# Mutating a nanobody against a DsbD N-terminal domain protein

The target is the thiol:disulfide interchange protein DsbD N-terminal domain-containing protein from Deinococcus.

Target sequence: MIPSALLLTLALGAPTLDVRVSAQPGTTFSALAPSTVTVNVGGRDHVRPLRGVPDPSTPDAYTRLLPARLTLPAGTRGPATVRLRLFLCDKARGLCTVQEQTRRVLLTPGRALVVAFNAAPQGWQP

Starting nanobody, numbered sequentially along the chain: DVQLVESGGGLVQPGGSLRLSCAASESIPPGSPSAWYRQGPGEQRELVAVIFSGGVTNYADSVKGRFTISRDNAKNMVYLLMSNLRPEDTAVYYCNRGYGTPWGQGTQVTVSS

Predicted complex (target, then binder):
């Protein structure tokens, strides 16, 4: 007979999120405040600032954001939200805004997930 | 081009308060961020506070809870309310409209007992 207590320890892997942000042409990201990704699961927030590639022609701006990889605590599972807070600018107009986007995902212990977002400032695209 | 003039600096004791003002020669579009920077002796200029469209703000960790940025678009003004000042807040303070240049002459803040 297999002891029942032993069966409950098998699902303790750490889920990993690879969060990627792309942008429409003419978009930069402001370096004046940290853009962030927040993963909420089980009522707890896991926050990571997004790093960027400096724009050599525009001070205090990034041309793109680098992917963010988050490894959550082992055994983390269930419904989660992935929330971006982005500080992005229309390069031609020099106008900047804050944009939030959210995705719902299902976390599975020990599994990796890619979450992709596309950024555009509201109100400056046809 | 937009010209920026900072004012309101001075000598103040630790724990004191000052309000800095930034006048712009032209209207600042509501979507354009406004920011305060500071530069201490021998230091690089550092971002202190920024206000974005819709009133969203961000602060350097060293000033969170003590400083408040605000803007009045009708008066073409940006403000920095500084409270509970510390000697390490001593610097020349500059405002900017977000993407950098041009810089004004700044306003000196000195916190000393």
């Amino acid at each position: 007979m297999i002891p029942s207590a032993l069966l409950l320890t098998l699902a303790l892997g750490a889920p990993t999120l690879d969060v990627r942000v792309s942008a429409q042409p003419g978009t930069t990201f402001s370096a004046l405040a940290p853009s962030t990704v927040t993963v909420n699961v089980g009522g707890r927030d896991h926050v990571r600032p997004l790093r960027g590639v400096p724009d050599p022609s525009t001070p205090d701006a990034y041309t793109r954001l680098l992917p963010a990889r988050l490894t959550l605590p082992a055994g983390t599972r269930g419904p989660a939200t992935v929330r971006l807070r982005l500080f992005l600018c229309d390069k031609a107009r020099g106008l900047c805004t804050v944009q939030e986007q959210t995705r719902r995902v299902l976390l599975t212990p020990g599994r990796a997930l890619v979450v992709a977002f596309n950024a555009a400032p509201q109100g400056w695209q046809p | 081009d937009v010209q920026l003039v900072e004012s309101g600096g001075g000598l103040v004791q630790p724990g004191g308060s000052l309000r800095l003002s930034c006048a712009a020669s032209e209207s600042i579009p509501p979507g354009s961020p406004s920011a305060w920077y500071r530069q201490g002796p021998g230091e690089q200029r550092e971002l202190v506070a920024v206000i974005f469209s819709g009133g969203v703000t961000n602060y350097a960790d060293s000033v969170k809870g003590r400083f408040t940025i605000s803007r009045d678009n009708a008066k073409n003004m940006v403000y920095l309310l500084m409270s509970n000042l510390r000697p390490e807040d001593t610097a020349v303070y500059y405002c900017n409209r977000g993407y950098g240049t041009p810089w004004g002459q700044g306003t000196q803040v000195t916190v000393s007992s």

All structures and outcomes here are computed predictions, untested by experiment.

## Step 1: phenylalanine 52 to tyrosine, asparagine 58 to threonine

Problem: How does the binder take two modest mutations in CDR2?

Solution: Predicted binding is weaker, so the starting design stays. Binder Phe52 originally rests against target Ser30, Ala33, Phe87, Cys96 and Val98, with binder Asn58 also meeting Ala33. The variant cannot be placed reliably, and the two effects cannot be separated.

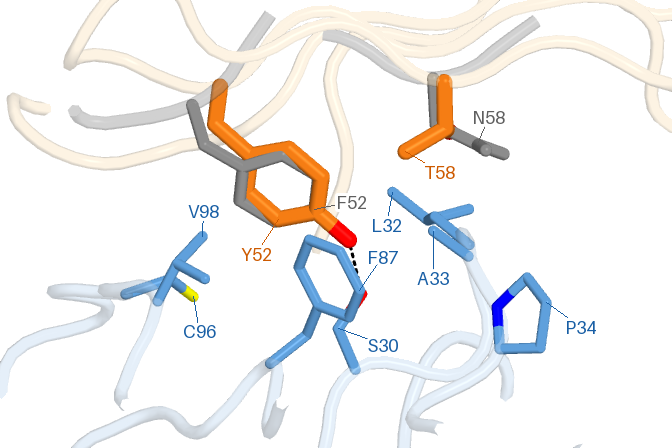
Phenylalanine 52 to tyrosine and asparagine 58 to threonine, with old side chains gray, new ones orange, and target residues including Ala33 and Phe87 blue. In every panel, a dashed line is a polar contact in that particular model; the discussion ignores those that don't recur across predictions.

## Step 2: serine 53 to isoleucine, tyrosine 99 to histidine

Problem: What comes of a greasier side chain in CDR2 and a smaller ring in CDR3?

Solution: Predicted binding is stronger, and both mutations are kept. Binder Ser53 only grazed target Cys96 and Thr97, whereas Ile53 lies against Thr97. Binder Tyr99 hydrogen-bonded to target Thr28 and touched Thr58, Cys89 and Gly94; His99 has no consistent partner. Binder Pro30 also gains contact with target Trp124. This step alone cannot tell which mutation helps.

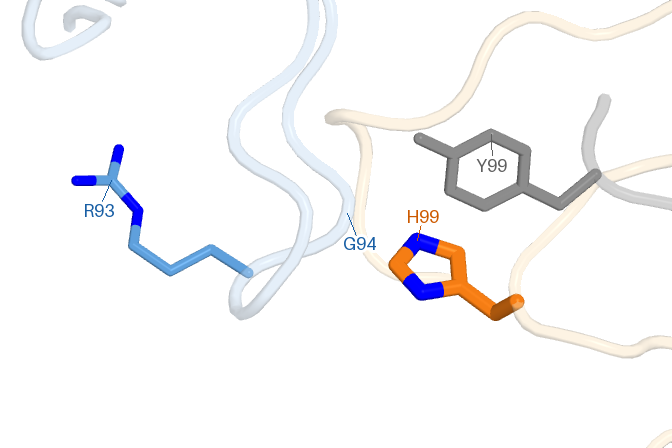
Tyrosine 99 to histidine near target Arg93 and Gly94, with the old binder overlaid on the new pose.

## Step 3: phenylalanine 52 to tyrosine

Problem: What does a single added hydroxyl do to the best design so far?

Solution: It makes predicted binding much weaker and is dropped. Binder Phe52 sits among target Ser30, Ala33, Phe87 and Cys96, a largely nonpolar patch. A hydroxyl might crowd it or be buried without a partner, though the variant has no dependable pose to confirm this.

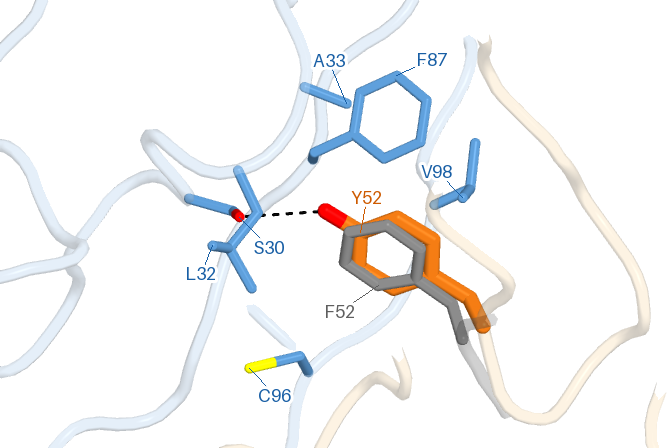
Phenylalanine 52 to tyrosine among target Ser30, Ala33, Phe87 and Cys96.

## Step 4: glycine 55 to aspartate

Problem: Does a negative charge at this CDR2 position matter?

Solution: Yes, predicted binding is stronger, and Asp55 carries forward. Neither residue steadily touches the target, and binder Pro30 loses its contact with target Trp124, so the contacts do not explain the gain.

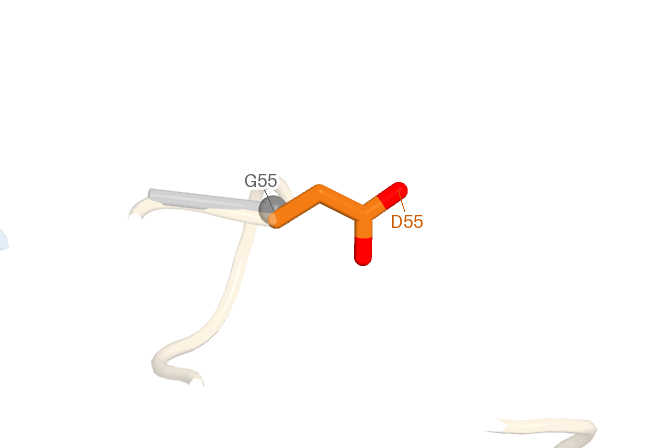
Glycine 55 to aspartate, with no target residue close enough to draw.

## Step 5: asparagine 58 to leucine, histidine 99 to tryptophan

Problem: What happens when two polar binder residues become more hydrophobic?

Solution: Much weaker predicted binding rules out the pair. Binder Asn58 now hydrogen-bonds to the backbone of target Leu32 and touches Ala33, while binder His99 meets target Thr58. Leucine's side chain cannot make that bond and tryptophan needs more room. Either could be why the variant finds no clear position.

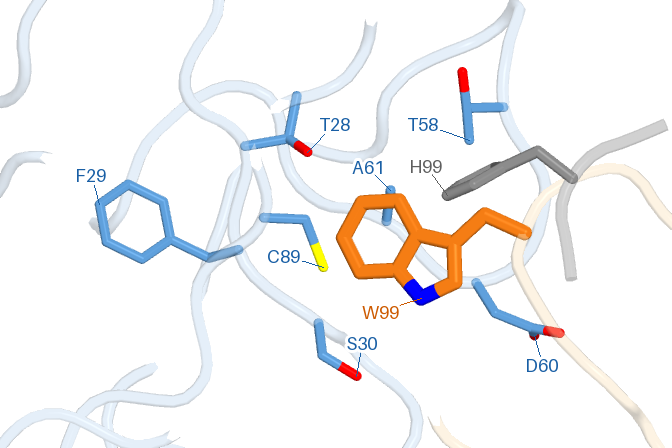
Histidine 99 to tryptophan near target Thr28, Thr58 and Cys89.

## Step 6: phenylalanine 52 to histidine, asparagine 58 to histidine

Problem: Can histidine serve as both aromatic ring and hydrogen-bond partner?

Solution: Predicted binding is far weaker, and neither mutation stays. No trustworthy pose emerges. Histidine may be too polar beside target Phe87, or the wrong shape to reach the target's Leu32 backbone as asparagine does.

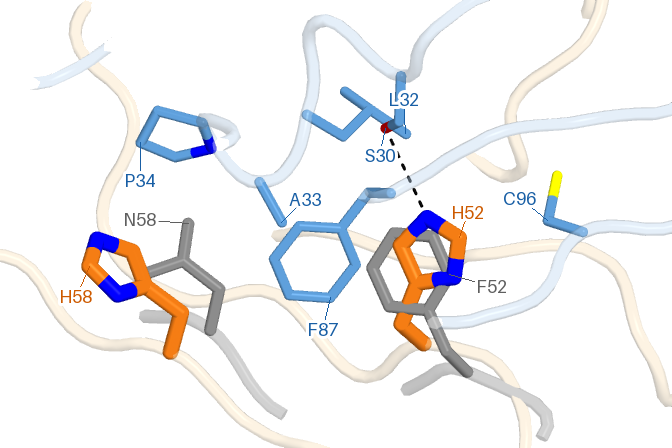
Phenylalanine 52 and asparagine 58 to histidine, near target Leu32, Ala33 and Phe87.

## Step 7: isoleucine 53 to serine, asparagine 58 to tyrosine

Problem: What follows from shrinking one CDR2 side chain and enlarging another?

Solution: The pair is discarded, with much weaker predicted binding. It replaces the binder side chains that meet target Thr97 and the Leu32 backbone, leaving the pose uncertain. Tyrosine may be too bulky for asparagine's place.

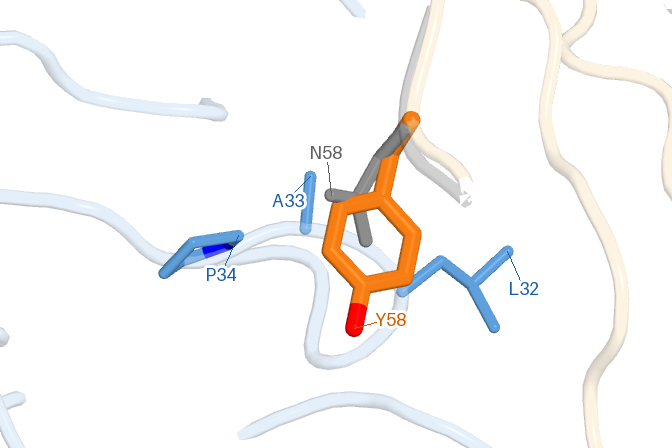
Asparagine 58 to tyrosine, overlaid on the earlier pose by target Leu32, Ala33 and Pro34.

## Step 8: isoleucine 53 to serine

Problem: How does this reversal fare alone?

Solution: Predicted binding is about the same, and Ile53 stays. Binder Ser53 merely brushes target Cys96, Thr97 and Val98, so isoleucine's packing against Thr97 appears dispensable. That points to His99 for the gain in step 2, and Tyr58 for the loss in step 7.

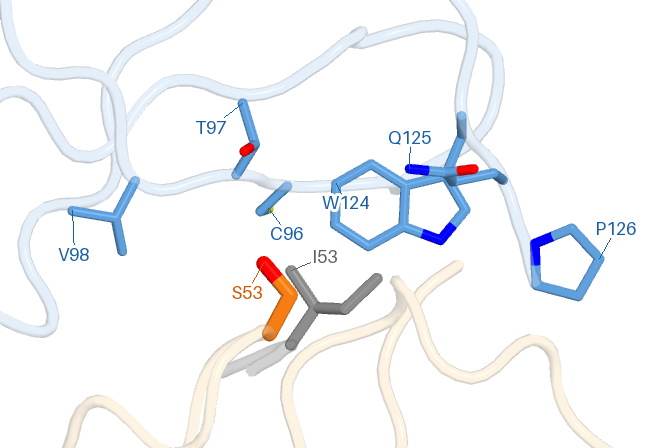
Isoleucine 53 to serine beside target Cys96, Thr97 and Val98.

## Step 9: phenylalanine 52 to tyrosine

Problem: With Asp55 now in the binder, what does the hydroxyl do?

Solution: Predicted binding is again much weaker, so Phe52 remains. Its packing against target Ser30, Ala33, Phe87 and Cys96 gives way to an uncertain placement, as in step 3.

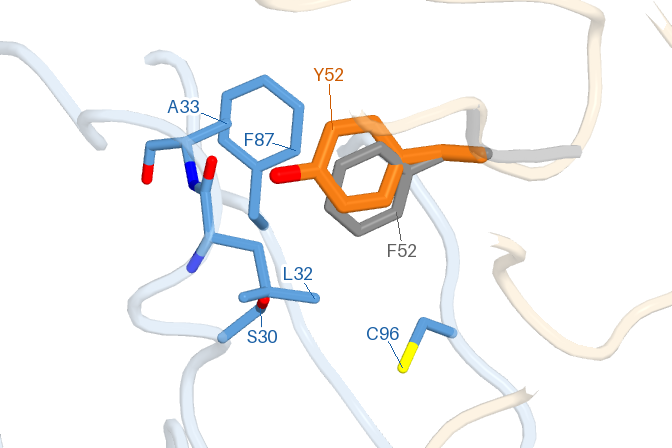
Phenylalanine 52 to tyrosine, overlaid on the earlier pose by target Ala33, Phe87 and Cys96.

## Step 10: valine 50 to methionine, phenylalanine 52 to isoleucine

Problem: Can two binder side chains change shape if both stay nonpolar?

Solution: This pair gives far weaker predicted binding and is set aside. Binder Val50 had covered target Leu32, next to the patch under Phe52, and the variant has no convincing fit. Shape probably matters as well as hydrophobicity, though either mutation could be responsible.

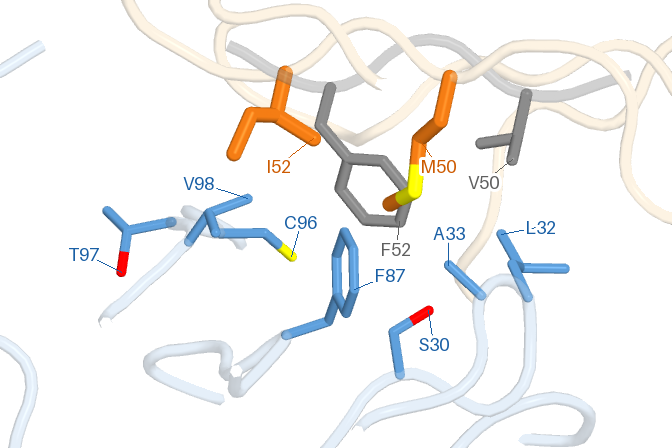
Valine 50 to methionine and phenylalanine 52 to isoleucine, near target Leu32 and Phe87.

## Step 11: glycine 31 to asparagine, phenylalanine 52 to aspartate

Problem: How do an amide in CDR1 and an acid in CDR2 perform?

Solution: Binding is predicted to be much weaker, and both are dropped. Binder Gly31 had formed a backbone-to-backbone hydrogen bond with target Cys96; the new contacts are unresolved. Asparagine could in principle keep that bond, so a charge replacing the ring against target Phe87 is the likelier problem, though it is not tested alone.

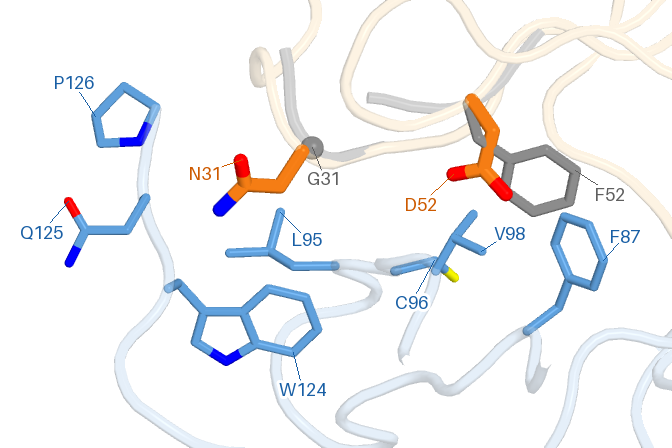
Glycine 31 to asparagine and phenylalanine 52 to aspartate, overlaid on the earlier pose by target Phe87, Leu95 and Cys96.

## Step 12: histidine 99 to tyrosine

Problem: What if CDR3 regains its original residue?

Solution: Predicted binding is weaker, so His99 stays. Binder His99 touches target Thr58, while Tyr99 reaches Thr58, Lys91 and Gly94. The broader contact does not explain the loss, but the result supports histidine's part in step 2.

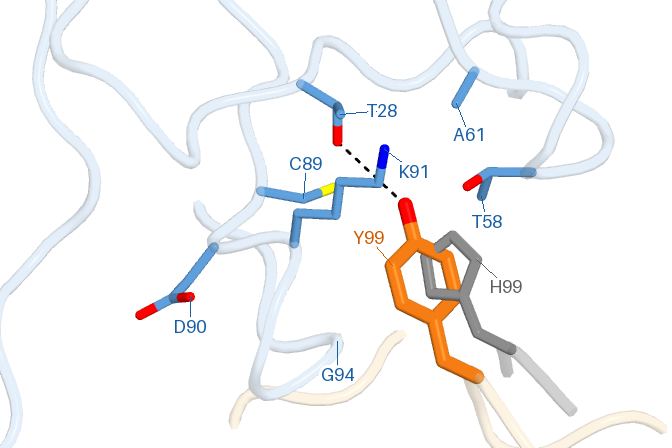
Histidine 99 to tyrosine near target Thr58, Lys91 and Gly94.

## Step 13: proline 29 to valine, asparagine 58 to glycine

Problem: What does more backbone freedom in CDR1 and CDR2 bring?

Solution: Far weaker predicted binding follows, and neither mutation is kept. Binder Pro29 had leaned on target Leu95, and glycine lacks the amide that bonded to the target's Leu32 backbone. With no reliable pose, lost contacts and added flexibility are both plausible causes.

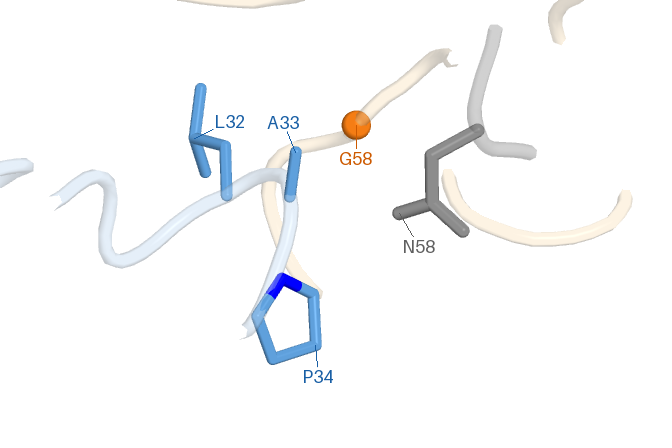
Asparagine 58 to glycine beside target Leu32, Ala33 and Pro34.

## Step 14: glycine 31 to glutamate

Problem: How does a long, charged side chain suit this CDR1 position?

Solution: Predicted binding is stronger, making this the best design so far. Binder Glu31 keeps the backbone bond to target Cys96 and adds packing against Leu95, plausibly through its methylene groups. Binder His99 also gains a hydrogen bond to the backbone of target Ala92 and contact with Ala92 and Arg93. Both changes may contribute.

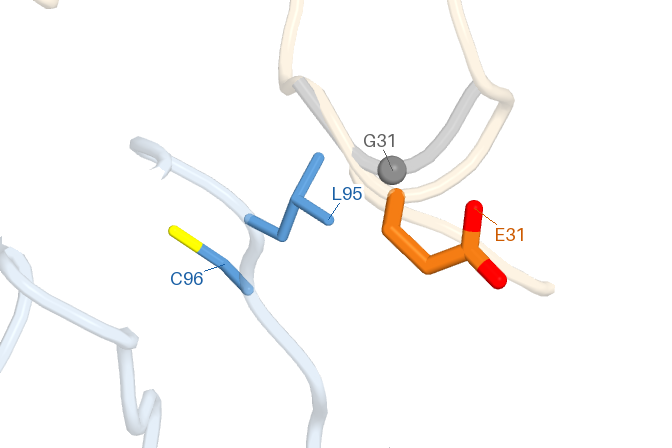
Glycine 31 to glutamate beside target Leu95 and Cys96.

## Step 15: valine 56 to isoleucine

Problem: Does one extra carbon in CDR2 make a difference?

Solution: Predicted binding is essentially unchanged, and Val56 is retained. Both binder residues lie against target Phe87 and Val98, suggesting that valine already covers this nonpolar surface adequately.

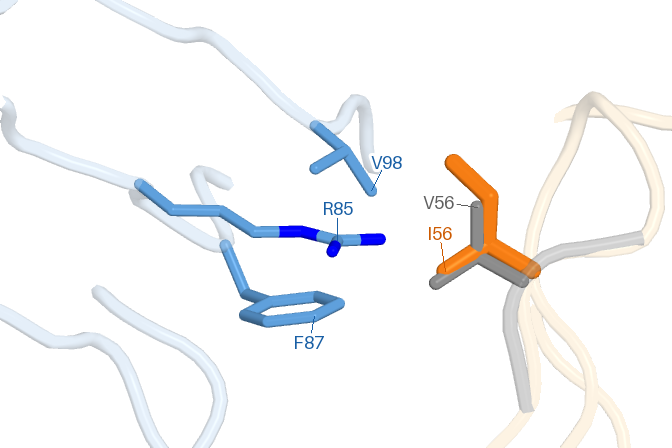
Valine 56 to isoleucine near target Arg85, Phe87 and Val98.

## Step 16: serine 32 to valine, phenylalanine 52 to tyrosine

Problem: What happens when tyrosine comes with a nonpolar mutation in CDR1?

Solution: Predicted binding becomes much weaker, and the pair is rejected. Binder Ser32 had only skimmed target Gly94 and Leu95, and the variant's placement is unclear. Earlier steps suggest that tyrosine suffices for the loss, leaving valine's effect unknown.

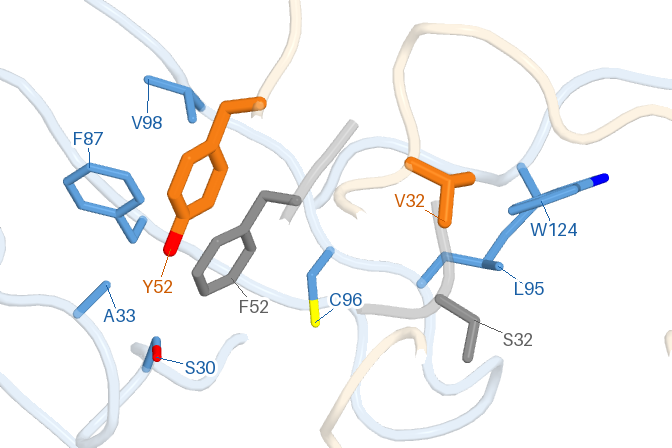
Serine 32 to valine and phenylalanine 52 to tyrosine, near target Phe87, Leu95 and Cys96.

## Step 17: asparagine 58 to lysine

Problem: Can a longer, charged hydrogen-bond donor replace the binder's amide?

Solution: Lysine leaves predicted binding far weaker, so Asn58 stays. The variant has no settled pose. A short, neutral amide probably reaches the target's Leu32 backbone while fitting against Ala33 in a way lysine cannot.

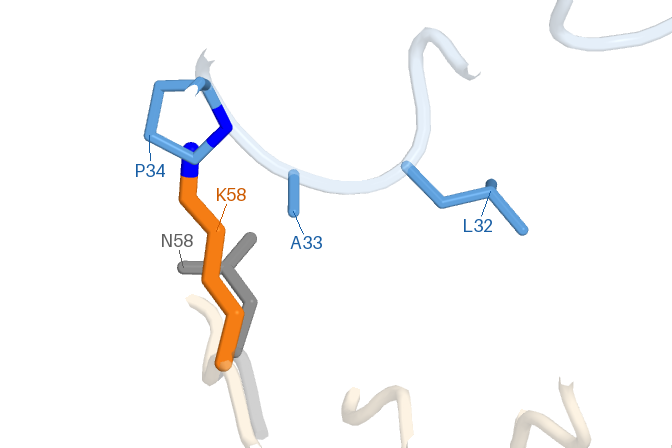
Asparagine 58 to lysine, overlaid on the earlier pose by target Leu32, Ala33 and Pro34.

## Step 18: phenylalanine 52 to tyrosine

Problem: How does tyrosine alone fare in a binder carrying Glu31?

Solution: Once more, predicted binding is much weaker, and Phe52 is kept. No credible arrangement replaces its contacts with target Ser30, Ala33, Phe87 and Cys96, so gains elsewhere apparently cannot offset the hydroxyl.

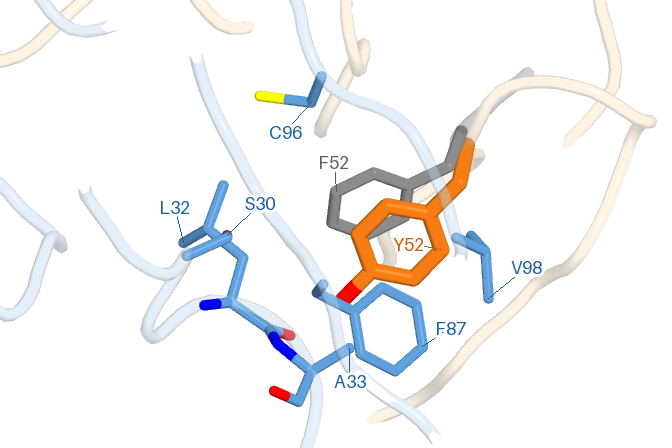
Phenylalanine 52 to tyrosine, overlaid on the earlier pose by target Ser30, Phe87 and Cys96.

## The best design and what the target wants

Final sequence: DVQLVESGGGLVQPGGSLRLSCAASESIPPESPSAWYRQGPGEQRELVAVIFIGDVTNYADSVKGRFTISRDNAKNMVYLLMSNLRPEDTAVYYCNRGHGTPWGQGTQVTVSS

The best design, from step 14, carries glycine 31 to glutamate, serine 53 to isoleucine, glycine 55 to aspartate and tyrosine 99 to histidine. Its predicted binding is much stronger than at the start, with moderate confidence in the modelled interface.

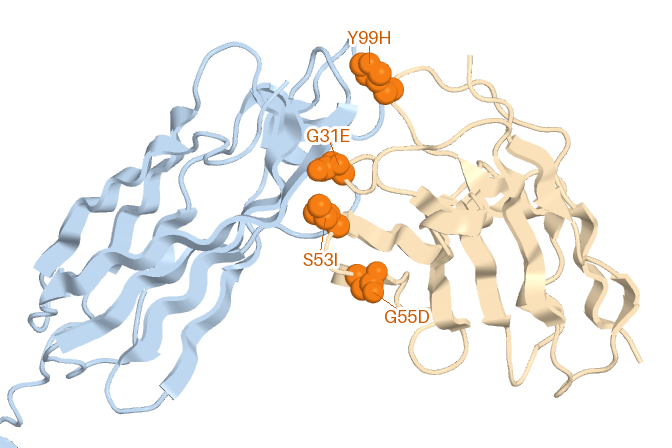
The final complex, with the target pale blue, the binder pale orange and the mutated side chains as orange spheres.

The predictions favor a plain phenyl ring at binder position 52, against target Ser30, Ala33, Phe87 and Cys96, and asparagine at 58, bonded to the target's Leu32 backbone. Around them, binder Leu47 and Val50 cover target Leu32, binder Pro29 and Pro33 meet target Leu95 and Cys96, and binder Tyr37 hydrogen-bonds to target Asp60, although none of these is tested alone.

They also favor binder Glu31 against target Leu95, binder His99 beside target Ala92 to Gly94, and Asp55, for reasons the contacts leave open. Position 53 accepts serine or isoleucine, and 56 valine or isoleucine. What they disfavor most is replacing Phe52, even with tyrosine, or Asn58: every variant that changes either has weaker predicted binding.